Interviewer: The target is an FHA domain-containing protein from Treponema: MKCKYCGKDVRPVGPNLESDDNGYNCPASVSKKHAIIPDGSHCIHCGRETKILGDRVVTSYGIRCSASPSGRHAIQ

The starting design is an 83-residue minibinder: GRRFRLKRRGYTLILEIVRGRGINVYVNGRPVLFIKPDDDLDEATEVVAQLIKEHVKAKLDERELRRLVRRLIRRAKRALANQ

In silico complex, binder last:
Amino acid sequence: MKCKYCGKDVRPVGPNLESDDNGYNCPASVSKKHAIIPDGSHCIHCGRETKILGDRVVTSYGIRCSASPSGRHAIQ
Amino acid sequence: GRRFRLKRRGYTLILEIVRGRGINVYVNGRPVLFIKPDDDLDEATEVVAQLIKEHVKAKLDERELRRLVRRLIRRAKRALANQ
């Protein structure tokens, strides 16, 4: 999966997305965090597979996403 | 770790304490969620109830489901806090 800000390949590492070059820091992002190009099945903030429960997005990693500015997982 | 169990027609919920970490949630023997110590009780109840509904084909009394799940999560959170 690729970061939509810097274009680098990223992967889930603990609560964050990381690239090989800069770890969890994304120099092209105002927030300095990576986010993936949405693929409909992974949280754009943490990269974990999602399950949609009504209006809520969760992962087996948790209810909330600490990598997200809202604290919520998101697919878009 | 210590386990709390709710068994009903069509599903089994297990909450397993992970000392110092939180609560593993199993529905019908499958791990489905991790609840952190500071996760809100009502939010955790809603998520677990929705996960159970996905595993059960029969119609459930949703008010009773939420009541039972909430009680079990509260017990597990108290047990986690007392370690």

How does it sit?

Designer: Its fourth strand lays Leu33 against target Gly62 and Ile63. From its first helix, Glu43 forms salt bridges with target Arg56, Arg64 and Arg72, Val47 rests on target Arg56, Val58 and Ile63, and Gln50, Leu51 and Glu54 meet target Leu53. All structures and outcomes here are computed, not measured. Each trial changes the template, meaning the best design so far.

Interviewer: Binder loop residue Lys36 grazes target Tyr61 and Arg64. Is Lys36Glu predicted to bind better?

Designer: Yes, far better, and it becomes the template. Binder Glu36, Asp38 and Asp39 now form salt bridges with target Arg64, which releases binder Glu43. Reversing the charge probably turns repulsion into attraction.

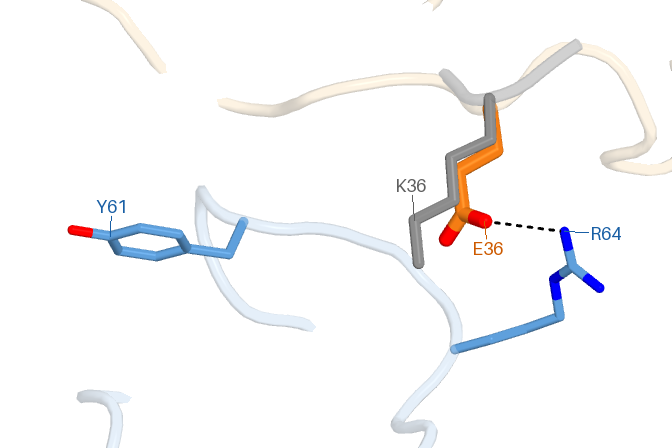
Lys36Glu (old side chain gray, new orange) beside target Tyr61 and Arg64 (blue). Only one of the repeated predictions is pictured each time, with dashes for its possible hydrogen bonds; the discussion ignores those that don't recur across predictions.

Interviewer: On the binder's fourth strand, Phe34 pairs backbones with target Ser60 and touches target Tyr61, while Asp38 bridges to target Arg64. Would Phe34Val/Asp38Trp hurt the grip?

Designer: Yes, predicted binding weakens. The backbone hydrogen bond survives, but the Tyr61 contact goes, and binder positions 36 and 38 lose target Arg64. Either loss could matter.

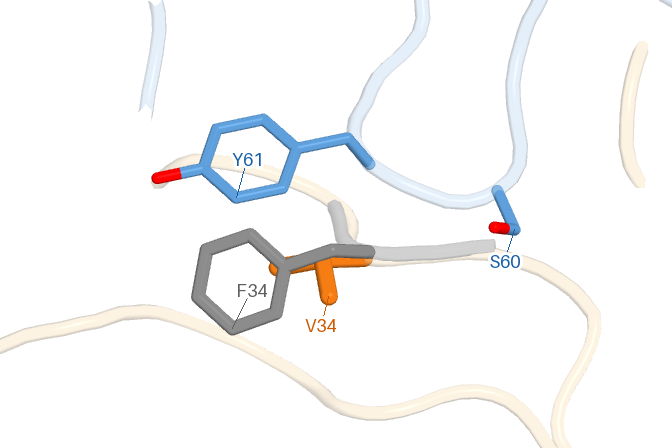
Phe34Val beside target Ser60 and Tyr61.

Interviewer: Binder Leu33 and Val47 both contact target Ile63. Does Leu33Arg/Val47Asp help or harm?

Designer: It greatly harms predicted binding, and no reliable pose emerges. Burying charges against this nonpolar patch is probably costly.

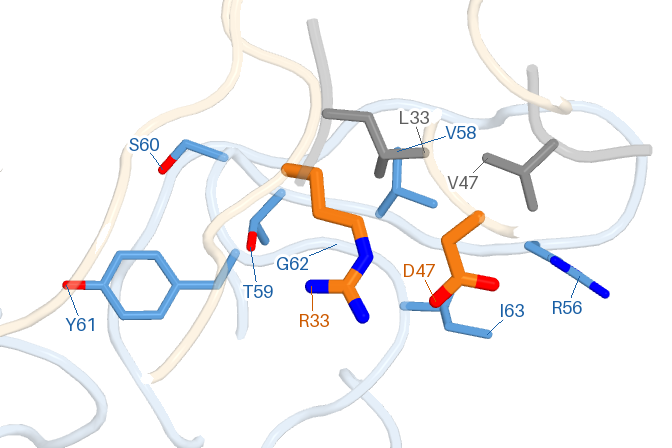
Leu33Arg/Val47Asp near target Arg56, Val58, Gly62 and Ile63.

Interviewer: Binder Leu33 covers target Gly62 and Ile63, while binder Asp39 and Glu43 pair with the target's arginines. How would Leu33Ala/Asp39Glu/Glu43Gln change engagement?

Designer: Modelled engagement weakens sharply, leaving the placement uncertain. Lost nonpolar bulk and lost charge are both plausible causes.

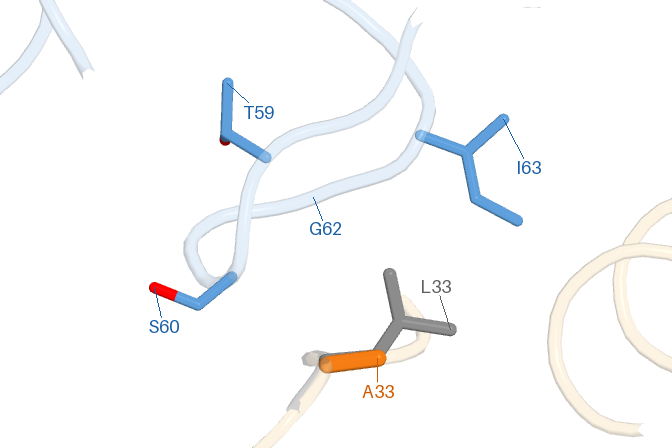
Leu33Ala, overlaid on the earlier pose, near target Gly62 and Ile63.

Interviewer: Binder Glu36 pairs with target Arg64, and binder Glu43 with target Arg56 and Arg72. Suppose Glu36Asp/Glu43Trp were present. Would the binder be poorer?

Designer: Yes, far poorer in the prediction, with no dependable pose. Tryptophan cannot form salt bridges, and the shorter aspartate may not reach its partner.

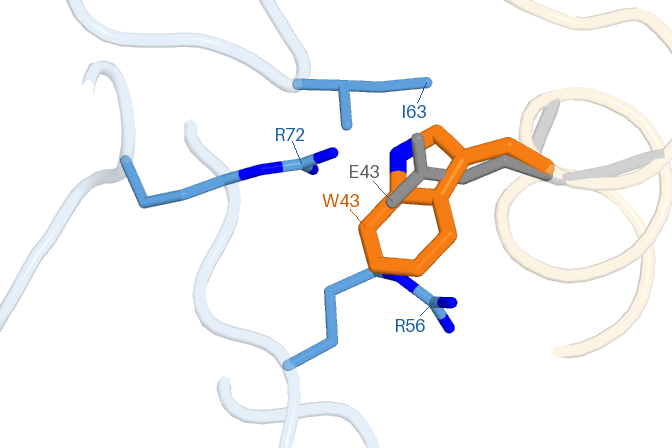
Glu43Trp, overlaid on the earlier pose, near target Arg56, Ile63 and Arg72.

Interviewer: Binder Glu54 bridges to target Lys51. The binder's Arg2, in a loop, and Val25, on the third strand, make no lasting contact. With Arg2Pro/Val25Ala/Glu54Lys, do we lose affinity?

Designer: No, we gain predicted affinity, and all three changes enter the template. Lys54 gives up the salt bridge and lies against target Leu53. The contacts don't explain the gain, and no single change can be credited.

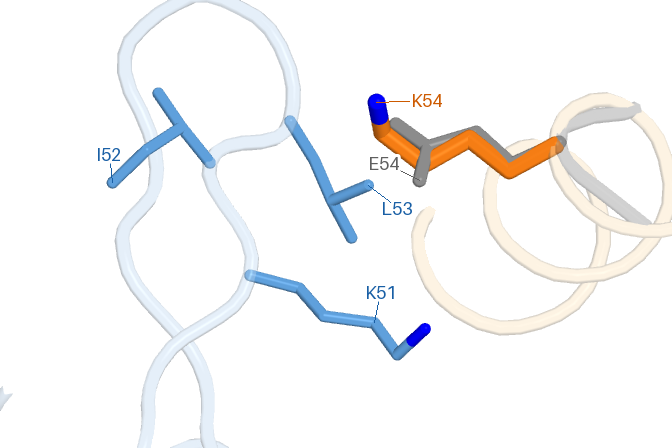
Glu54Lys beside target Lys51, Ile52 and Leu53.

Interviewer: Binder Val32, on the fourth strand, brushes target Thr59 and Ser60, and binder Asp39 pairs with target Arg64. Is Val32His/Asp39Trp predicted to bind better?

Designer: No, far worse, without a trustworthy placement. Losing a loop acid may be responsible, as may the added bulk.

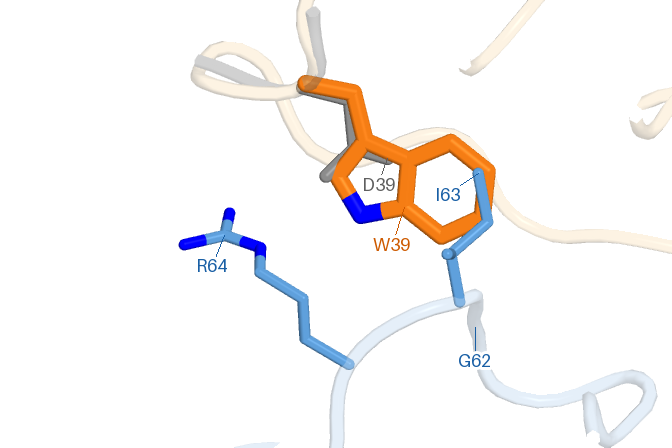
Asp39Trp, overlaid on the earlier pose, near target Gly62, Ile63 and Arg64.

Interviewer: On the binder, second-strand Thr12 has no regular partner, and first-helix His55 skims target Lys51. Would Thr12Ile/His55Asn hurt the grip?

Designer: No, binding is expected to hold steady, and the template stays. Neither new residue keeps a target contact, suggesting both positions are peripheral.

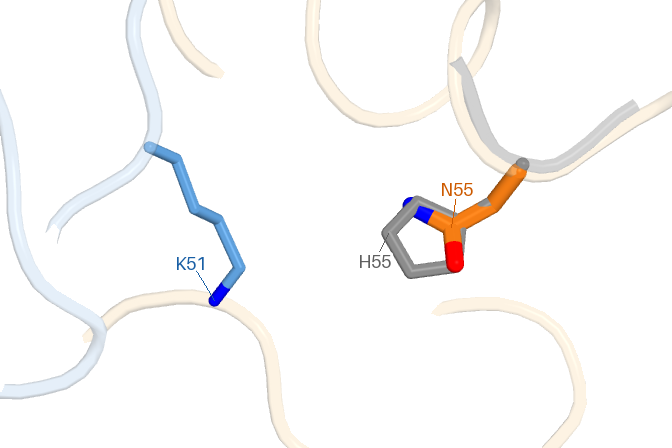
His55Asn beside target Lys51.

Interviewer: Binder Pro31, on the fourth strand, and Leu80, on the second helix, lack stable target contacts. Tell me plainly whether Pro31Met/Leu80His helps or harms.

Designer: It helps predicted binding, and both changes join the template. Met31 lightly touches target Lys51 and Ser60, while His80 stays clear. Removing proline may let the strand settle better, though that change isn't isolated.

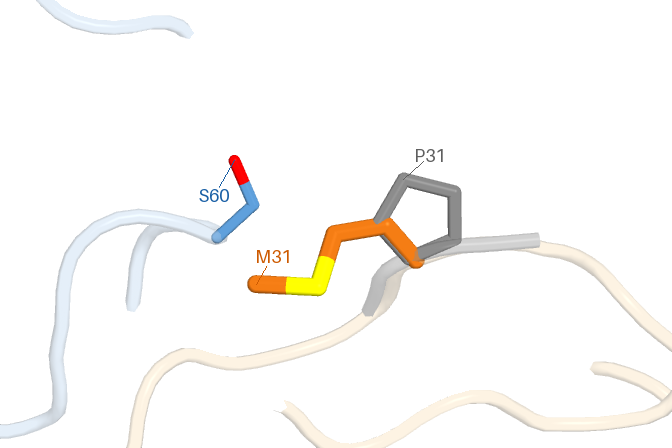
Pro31Met beside target Ser60.

Interviewer: Binder Val47 nestles against target Arg56, Val58 and Ile63. How would Val47Ala change engagement?

Designer: It greatly weakens predicted engagement. Alanine reaches only target Ile63, and binder Glu43 stops packing against target Arg56 and Ile63. Valine's branches apparently fill space that alanine leaves empty.

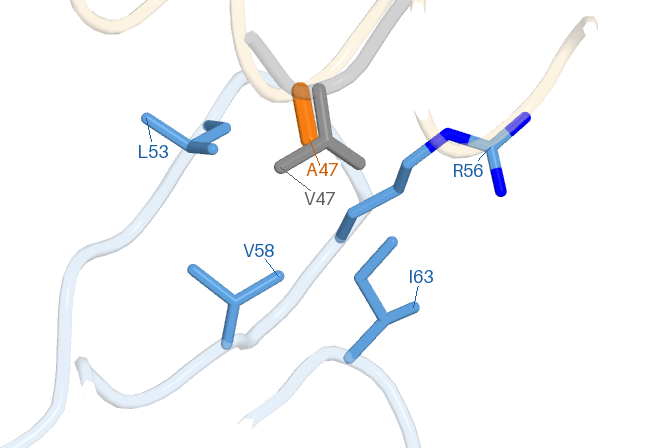
Val47Ala among target Leu53, Arg56, Val58 and Ile63.

Interviewer: Binder Phe34 leans on target Tyr61, and binder Glu43 pairs with target Arg56 and Arg72. Would Phe34Leu/Glu43Gln make a poorer binder?

Designer: Yes, a far poorer one, as modelled. Leu34 retains the old contacts, but Gln43 keeps only target Ile63, and binder Val32 loses the backbone hydrogen bond it makes to target Lys51 in the template. The missing charge seems the likelier cause, though leucine may contribute.

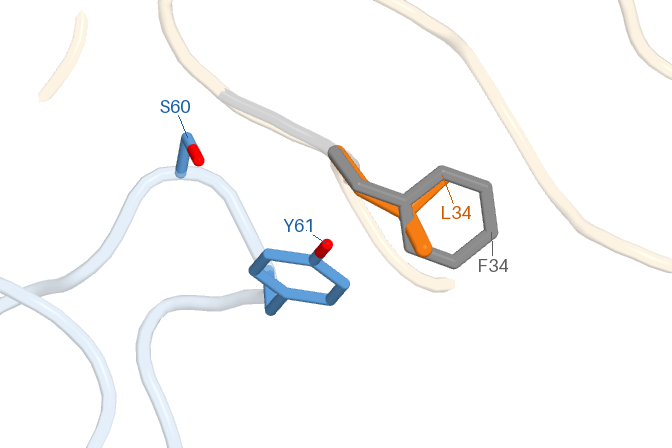
Phe34Leu beside target Ser60 and Tyr61.

Interviewer: Binder Asp38 pairs with target Arg64. On the binder's first helix, Ala44 grazes target Ile63 and Leu51 meets target Leu53. With Asp38Glu/Ala44Phe/Leu51Met, do we lose affinity?

Designer: Yes, predicted affinity falls steeply, and the pose becomes uncertain. Phenylalanine may crowd the helix off the target, but the three effects can't be separated.

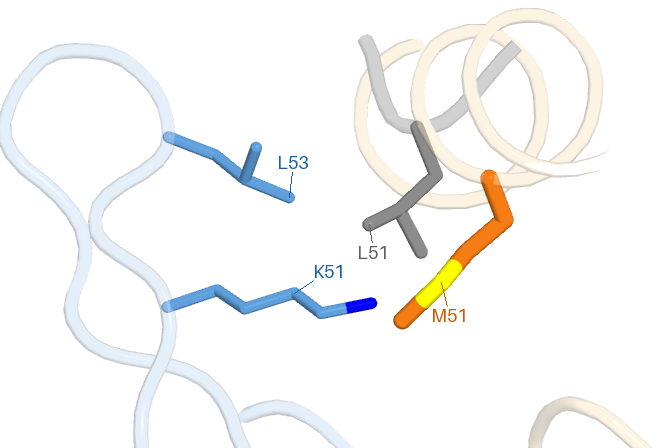
Leu51Met beside target Lys51 and Leu53.

Interviewer: Binder Val47 sits against target Arg56, Val58 and Ile63. Is Val47Met predicted to be the better binder?

Designer: No, far worse, with no convincing pose. Since alanine also fares badly, this spot probably needs a particular size and shape as well as a nonpolar side chain.

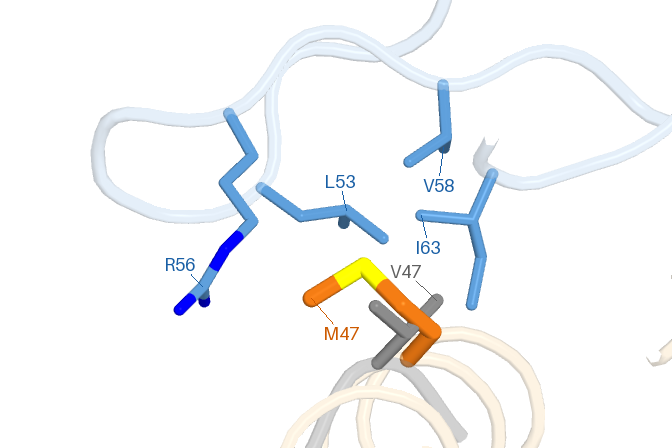
Val47Met among target Leu53, Arg56, Val58 and Ile63.

Interviewer: Binder Asp38 bridges to target Arg64, and binder Glu43 to target Arg56 and Arg72. Would Asp38Ala/Glu43Asp hurt the grip?

Designer: Yes, computed binding weakens. Ala38 merely brushes target Arg64, and Asp43 keeps target Arg56 but loses Arg72 and Ile63. Binder Val32's hydrogen bond also goes. Aspartate seems too short to span both arginines, though the lost loop charge may matter too.

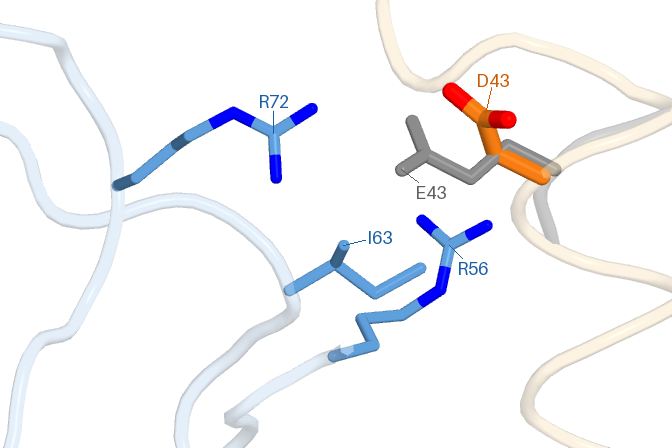
Glu43Asp near target Arg56, Ile63 and Arg72.

Interviewer: Binder Leu33 covers target Gly62 and Ile63, and binder Leu51 touches target Leu53. Does Leu33Asn/Leu51Asn help or harm?

Designer: It severely harms predicted binding, leaving no reliable placement. Asparagine is close to leucine in shape but polar, so it probably suits these greasy surfaces poorly.

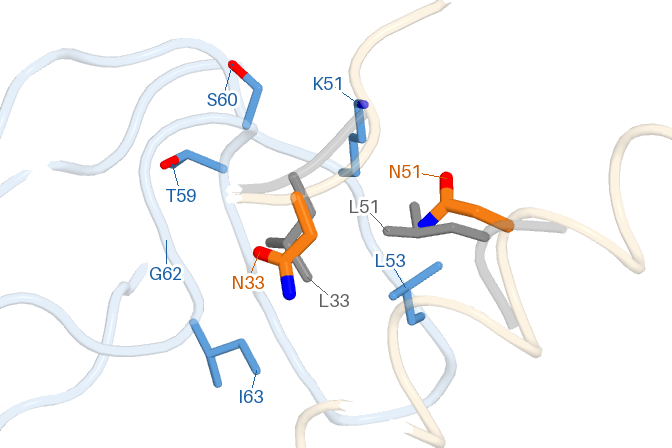
Leu33Asn/Leu51Asn, overlaid on the earlier pose, near target Leu53, Gly62 and Ile63.

Interviewer: Besides those leucine contacts, binder Val32 hydrogen-bonds to target Lys51. How would Val32Thr/Leu33Tyr/Leu51Glu change engagement?

Designer: Predicted engagement is much weaker, and no pose can be trusted. Tyrosine may be too bulky, and glutamate is an unlikely partner for target Leu53.

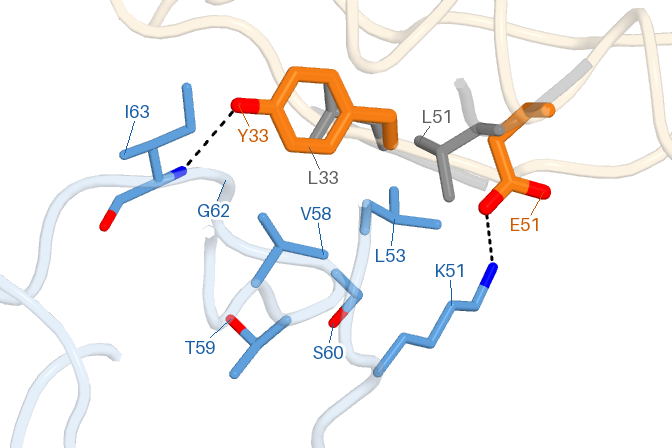
Leu33Tyr/Leu51Glu near target Lys51, Leu53, Gly62 and Ile63.

Interviewer: Binder Ile14, on the second strand, has no persistent target contact. Suppose Ile14Val were present. Would the binder be poorer?

Designer: No, it is predicted to be about as good, and the template is unchanged. Valine also stays off the target, and the fold presumably tolerates the trim.

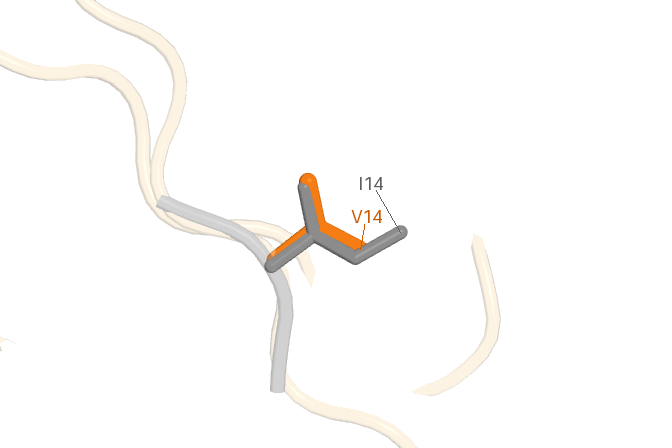
Ile14Val, with no target residue close enough to draw.

Interviewer: Binder Glu43 pairs with target Arg56 and Arg72, while binder Lys54 now only skims target Ile52 and Leu53. With Glu43Gln/Lys54Ile, do we lose affinity?

Designer: Yes, predicted affinity falls. Gln43 just grazes target Arg56 and Ile63, Ile54 brushes target Leu53, and binder Val32's hydrogen bond disappears. The lost salt bridges are again the likely cause, although position 43 never changes alone.

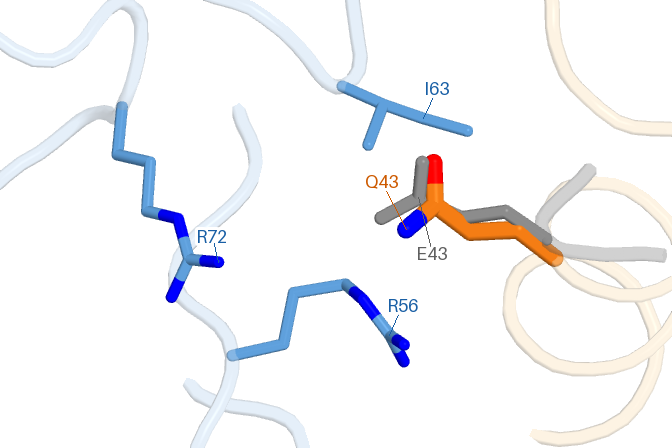
Glu43Gln near target Arg56, Ile63 and Arg72.

Interviewer: Which design is best overall?

Designer: The template carrying Arg2Pro/Val25Ala/Pro31Met/Lys36Glu/Glu54Lys/Leu80His, predicted to bind far better than the start: GPRFRLKRRGYTLILEIVRGRGINAYVNGRMVLFIEPDDDLDEATEVVAQLIKKHVKAKLDERELRRLVRRLIRRAKRAHANQ

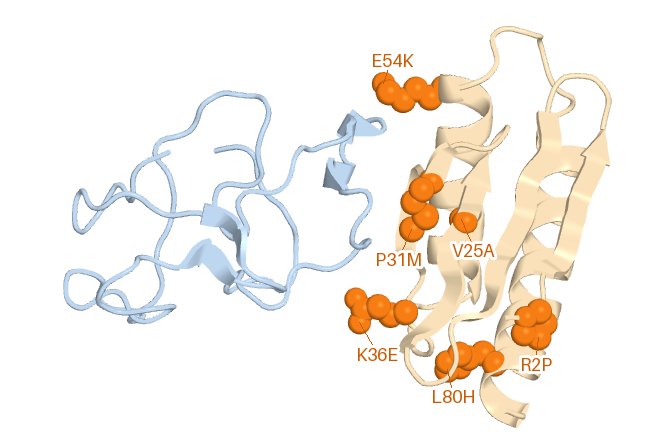
The final complex, with the target pale blue, the binder pale orange and the changed side chains as orange spheres.

Interviewer: What does this target want from a binder?

Designer: The predictions favor acids around a closely fitted nonpolar center. Binder Glu36, Asp38 and Asp39 gather around target Arg64, while binder Glu43 has the charge and reach for target Arg56 and Arg72.

In the center, they favor leucine at binder position 33, over target Gly62 and Ile63, and valine at 47, against target Arg56, Val58 and Ile63. Binder Gln50 and Leu51 cover target Leu53. Along the binder's strand, Val32 and Phe34 make backbone hydrogen bonds to target Lys51 and Ser60, with the aromatic ring against target Tyr61.

They disfavor shrinking or lengthening Val47, or leaving lysine at 36. Judging from combined changes, they also disfavor neutralizing or shortening Glu43, trading loop acids for tryptophan, adding bulk at 44, and putting polar side chains at 33 or 51.